# Designing a nanobody against a DUF4258 domain-containing protein

Target, a DUF4258 domain-containing protein from Ectothiorhodospiraceae: MTKDGIGHPLGRGDATRLIHELARNADVTRIFSGHARQRMVERQVHADWVDQVLREGHVDQVRQENGSWRYRVVHVDPWGRTAVVTAIPDPLHLVIVTVTRSE

Starting nanobody, numbered sequentially along its chain: QVQLQESGGGLVQAGGSLRLSCAASGNLSGIYFMGWYRQAPGKERELVAGILSSGFTLYADSVKGRFTISRDNAKNTVYLQMNSLKPEDTAVYYCAVLKLRRRGSGSYDDYWGQGTQVTVSS

Structure prediction before any mutation:
Amino acid sequence: MTKDGIGHPLGRGDATRLIHELARNADVTRIFSGHARQRMVERQVHADWVDQVLREGHVDQVRQENGSWRYRVVHVDPWGRTAVVTAIPDPLHLVIVTVTRSE
Amino acid sequence: QVQLQESGGGLVQAGGSLRLSCAASGNLSGIYFMGWYRQAPGKERELVAGILSSGFTLYADSVKGRFTISRDNAKNTVYLQMNSLKPEDTAVYYCAVLKLRRRGSGSYDDYWGQGTQVTVSS
Repeated sequence: MTKDGIGHPLGRGDATRLIHELARNADVTRIFSGHARQRMVERQVHADWVDQVLREGHVDQVRQENGSWRYRVVHVDPWGRTAVVTAIPDPLHLVIVTVTRSE
Repeated sequence: QVQLQESGGGLVQAGGSLRLSCAASGNLSGIYFMGWYRQAPGKERELVAGILSSGFTLYADSVKGRFTISRDNAKNTVYLQMNSLKPEDTAVYYCAVLKLRRRGSGSYDDYWGQGTQVTVSS
């Protein structure tokens, strides 16, 4: 698979649909960066909230950072808004780059 | 091991259509992704279209609305229907398969066909 194996950058709609597909697929590996894990602890963000964002949220931002394309996924629940920044190096890996939450 | 045989390439006038086929044989268990890439002279190889085992499809922006990927699971064959062809679609088209080594491991092997030439004249 080439470094552009899924055709980055994806538009917001295409990225949303792909992330939903990857989040629901048991063969896809989710990779949490050290930064994402730290932010989840600091902000008390549960893994279930991250999962819900990936399954049900929408991409509201597409940015290229550090040579890779990043997709910010956002979901609002009754208690707040969670954003998850992702990268998709290939169709088998979904990287959680960082997590933010506001109430 | 997976063997891939592409067919359907050729010379066509702008605005015309071609249909590429890629038949897979060998050990086909664990195929997760099948797709088409292309490489024009002096350019990097790029994804054209892909299909995941779930049926989810991906397309390069440059081909959306003109190309359609489909799969016949009974024949282990993936197709690329190319309509409204343009000179900039001229390239060698490669079929590629991503096969899982073990479920849930994130490990895979990729397999590539030899390529088929598509030439679109103006």

All structures and effects on binding here are computed predictions, not measurements.

1. F56Y, in the binder's CDR2, is expected to be a much weaker binder than the starting design, our first reference. F56 lies against R17, L18 and E21 on a target helix. Tyrosine adds only a hydroxyl, yet the mutant cannot be placed reliably on the target, so there are no new contacts to explain the loss.

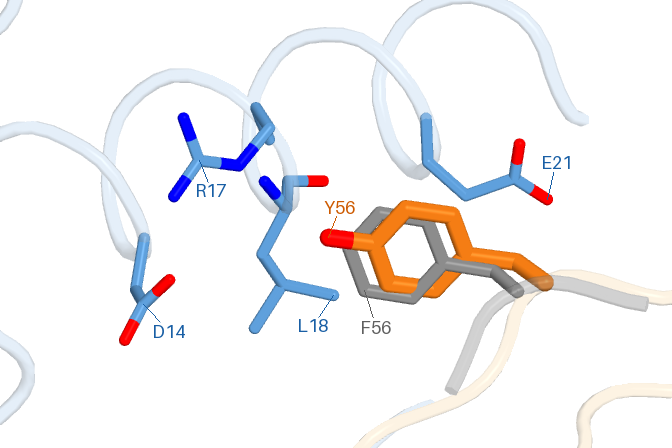
F56Y, with the old side chain in gray, the new one in orange, and target D14, R17, L18 and E21 in blue. In every panel, a dashed line is a polar contact in that particular model; only those that persist from model to model count as bonds in the text.

2. With L100I in CDR3, we expect a stronger binder. Both side chains touch target D27 and L92, and elsewhere binder L58 loses contact with target I6, so the contacts offer no clear reason. Perhaps isoleucine, branched nearer the backbone, fits this spot better. This mutant becomes the reference.

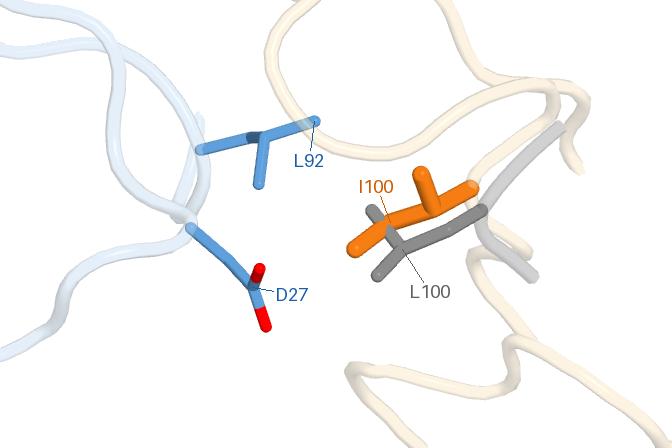
L100I beside target D27 and L92.

3. Y32N, in CDR1, gives a weaker predicted binder. The tyrosine rests on target P91 and L92 and hydrogen-bonds to the P91 backbone. Asparagine keeps the L92 contact and bonds to target D27, but gives up both interactions with P91, apparently a poor trade.

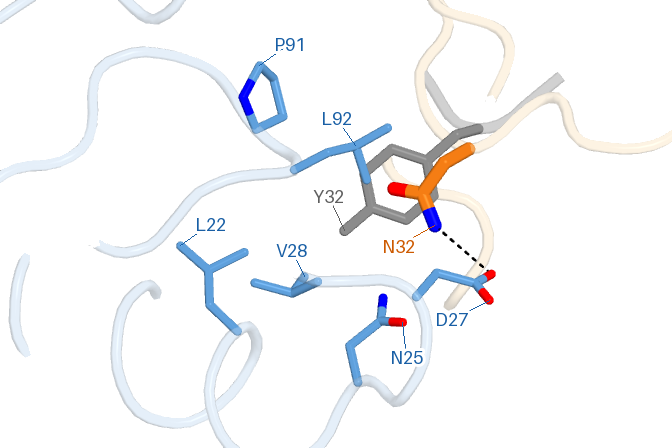
Y32N among target residues including D27, P91 and L92.

4. The CDR3 mutant Y108G is expected to bind more weakly. In the reference, Y108 covers target D90, L92 and H93 and forms a hydrogen bond with D90. Glycine, with no side chain, only grazes L92. Binder L98 gains contact with that leucine, but this seems not to replace the ring.

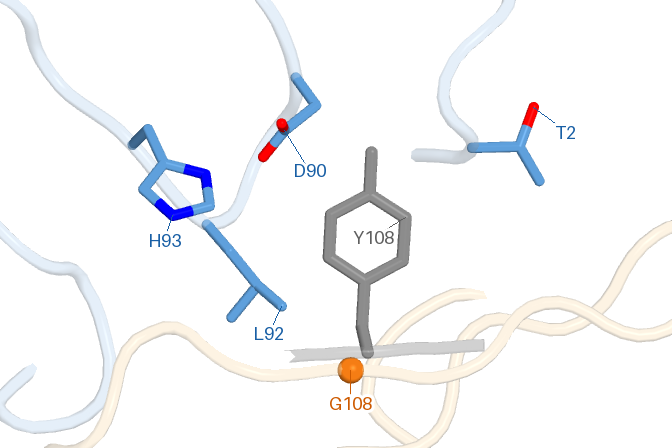
Y108G with target T2, D90, L92 and H93.

5. For G106N, also in CDR3, the prediction is a much weaker binder. The glycine backbone hydrogen-bonds to target H93, whereas asparagine hardly meets that residue. Binder Y108 also loses its bond to target D90, suggesting that the disturbance spreads along the loop.

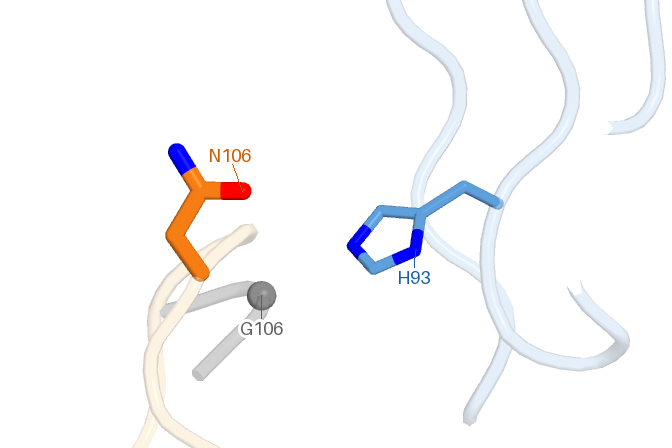
G106N near target H93, with the old binder superimposed on the new pose.

6. L58V, in CDR2, is expected to make a weaker binder. Leucine has a hydrophobic contact with target L18 that valine, one carbon shorter, all but loses. The shorter reach is the likely cost, despite a new contact between binder R45 and target T2.

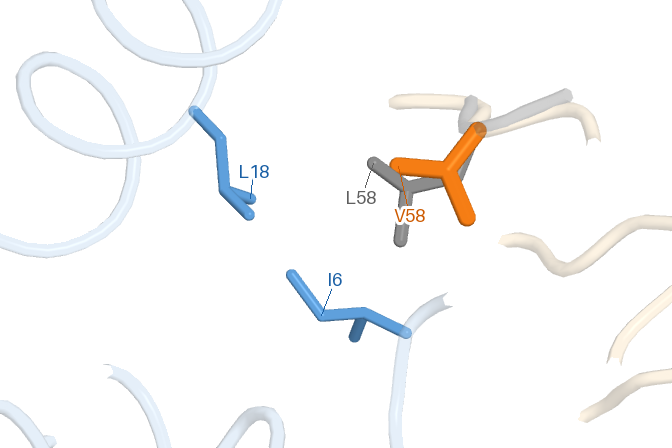
L58V with target I6 and L18.

7. The double mutant L52I/F56Y is predicted to be a far weaker binder. Binder L52 sits against target E21, while isoleucine merely brushes target L18, E21, L22 and N25. Y56 keeps the phenylalanine's partners. Elsewhere, binder Y32 gains contact with target D27, and binder Y108 stops packing against target D90. F56Y is already very costly alone, so we cannot tell what L52I contributes.

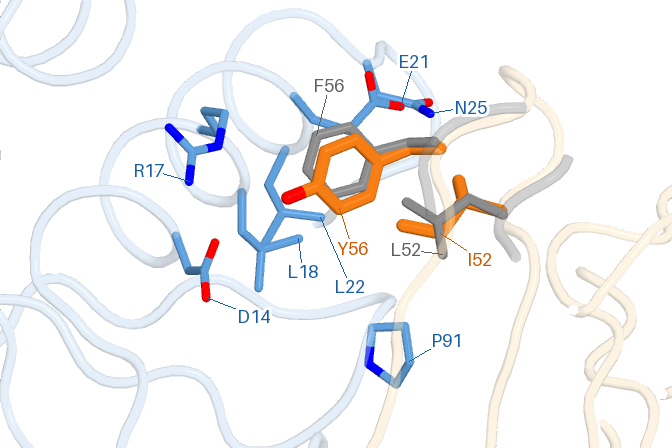
L52I/F56Y among target residues including R17, L18, E21 and L22.

8. A much weaker binder is expected from I100F. Isoleucine touches target D27 and L92, but phenylalanine keeps only D27, and binder Y108 loses both its packing and its hydrogen bond with target D90. The ring may be too bulky to fit without shifting the rest of CDR3.

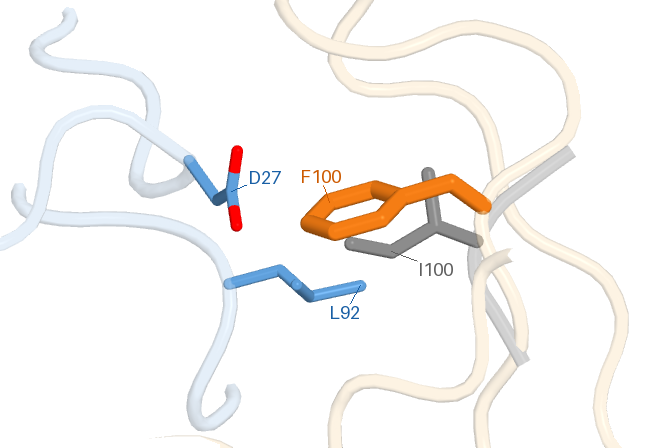
I100F beside target D27 and L92.

9. F33Y, in CDR1, is expected to be a stronger binder. Either ring lies against target M1 and P91, and the added hydroxyl shows no hydrogen bond to the target, so the contacts leave the gain unexplained. The reference now carries F33Y/L100I.

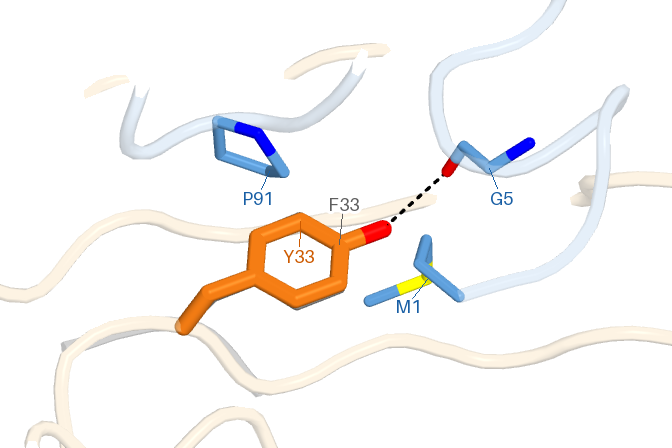
F33Y with target M1, G5 and P91.

10. F56M/S105T comes out as a weaker binder in the prediction. Methionine still touches target R17, L18 and E21, and binder position 105 only skims target T29 before and after. Among other shifts, binder L58 loses target L18. A flexible chain may cover the helix less well than a flat ring, though neither mutation is tested alone.

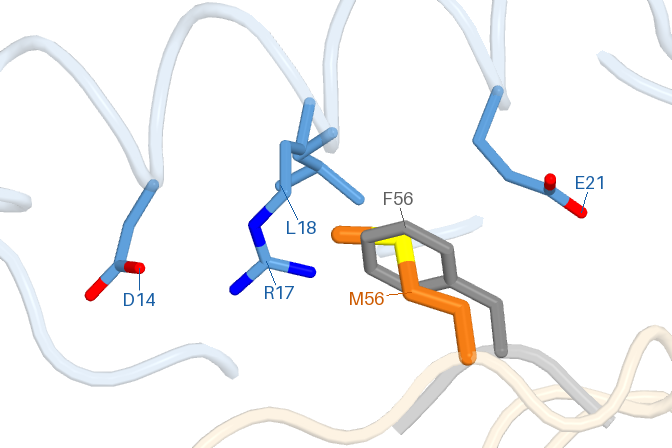
F56M with target D14, R17, L18 and E21.

11. We expect S54P, in CDR2, to bind more weakly. The serine hydrogen-bonds to target E21, while proline, which cannot donate such a bond, makes no lasting target contact. Binder L52 also leaves E21. These losses appear to outweigh the new contacts, which include a backbone hydrogen bond from binder T57 to target R17.

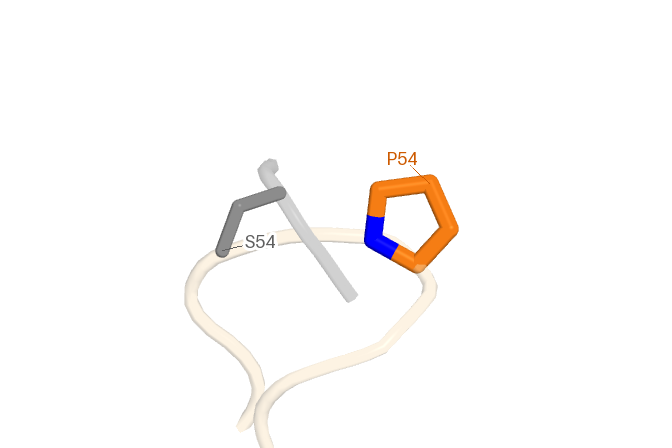
S54P, with the old binder superimposed on the new pose and no target residue near enough to draw.

12. Y32N/I100G is expected to be a weaker binder. N32 again exchanges target P91 for D27, and G100 has no stable contact where isoleucine met target D27 and L92. Binder R103 loses its salt bridge to D27, although binder S53 gains a hydrogen bond there. Since Y32N is unfavorable alone, the glycine's share is unclear.

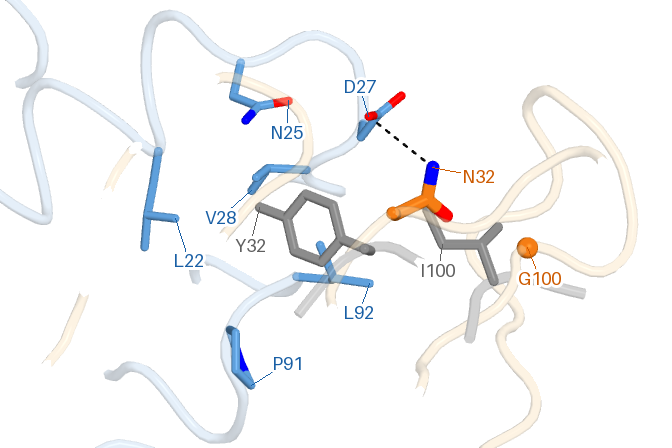
Y32N/I100G among target residues including D27, P91 and L92.

13. For Y32N/F56V, expect a far weaker binder. The pair removes one aromatic ring from target P91 and L92 and another from target R17, L18 and E21. No dependable bound arrangement emerges, so we can only infer that losing this packing is to blame.

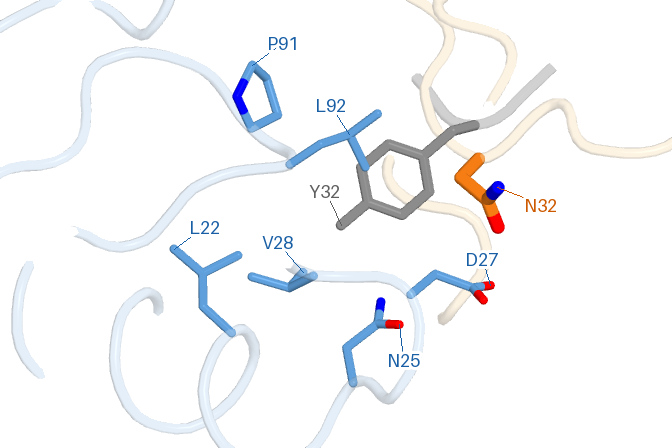
Y32N with target residues including N25, D27, P91 and L92.

14. F56V alone is also predicted to bind much more weakly. Valine keeps target E21 but no longer reaches R17 or L18, and binder L52 loses its own contact with E21. A small hydrophobic side chain seems unable to span the helix surface as phenylalanine does.

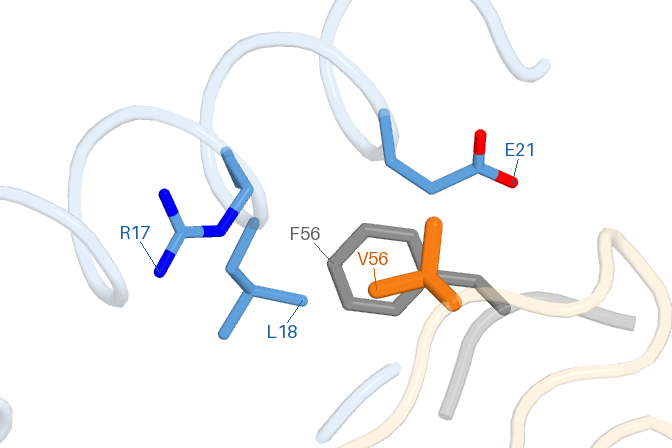
F56V beside target R17, L18 and E21.

15. Y32S/L52Y is expected to be a stronger binder. S32 gives up target P91, keeps L92 and hydrogen-bonds to D27, much as asparagine does. Meanwhile, binder position 52 leaves target E21, and its new tyrosine lies against target L18, L22 and P91 and bonds to the P91 backbone. Y52 thus appears to take over the role of Y32, although neither mutation is isolated. Binder L58 and I100 lose target L18 and L92 respectively, while binder L98 gains L92. Both mutations join the reference.

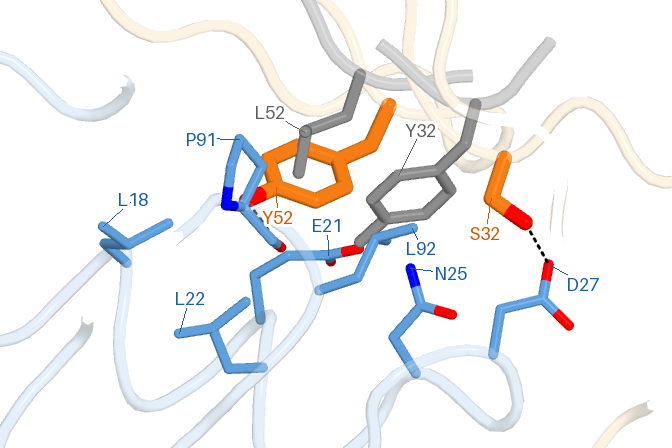
Y32S/L52Y among target residues including L18, L22, D27 and P91.

16. With F56V/G106Y, the expected result is a weaker binder. V56 again holds only target E21. Y106 retains the backbone hydrogen bond to target H93 and adds contact with target I31, while the backbone of binder S105 bonds to target T29 and H93. Glycine is therefore not essential for the bond at 106. The new contacts may soften the cost of F56V, but the reference has also changed since that mutation was tried alone.

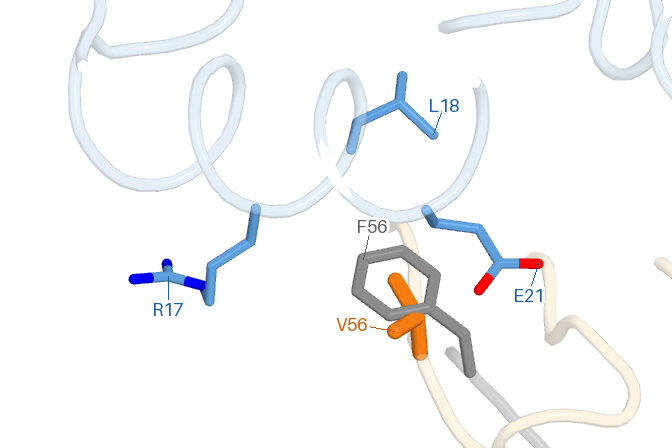
F56V with target R17, L18 and E21.

The best design overall is mutant 15, which carries Y32S/F33Y/L52Y/L100I. It is expected to be a much stronger binder than the starting nanobody, and its interface is predicted with confidence.

Final sequence: QVQLQESGGGLVQAGGSLRLSCAASGNLSGISYMGWYRQAPGKERELVAGIYSSGFTLYADSVKGRFTISRDNAKNTVYLQMNSLKPEDTAVYYCAVLKIRRRGSGSYDDYWGQGTQVTVSS

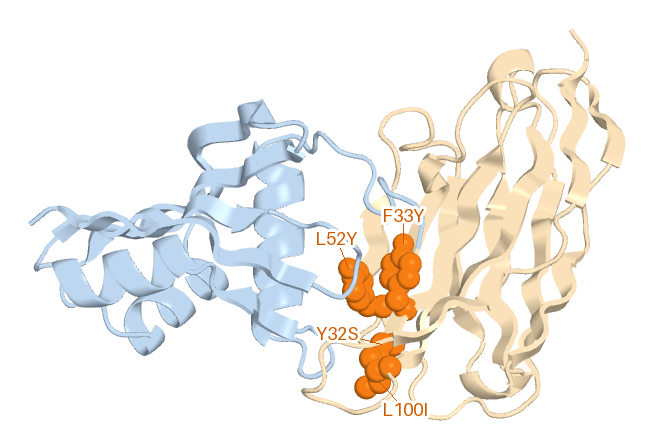
The whole final complex, with the target in pale blue, the binder in pale orange and the side chains changed by Y32S/F33Y/L52Y/L100I as orange spheres.

Along the target helix, the predictions favor phenylalanine at binder position 56, spanning target R17, L18 and E21, and serine at 54 to hydrogen-bond with E21. Leucine is preferred to valine at binder position 58, although its contact with target L18 is absent from the final design.

Around target P91, L92 and D27, they favor tyrosines at binder positions 33 and 52, the latter paired with a small, polar serine at 32, so that both the P91 backbone and D27 have hydrogen-bond partners. In CDR3, they favor isoleucine at 100, a backbone at 106 that can bond to target H93, and tyrosine at 108 to cover target D90, L92 and H93. The final design also retains salt bridges from binder R103 to target D27 and from binder K64 to target D14.

The predictions argue against replacing binder F56, even with tyrosine, and against proline at 54, phenylalanine at 100, asparagine at 106 or glycine at 108. They also suggest keeping the ring at binder position 32 unless another residue takes over its hold on target P91.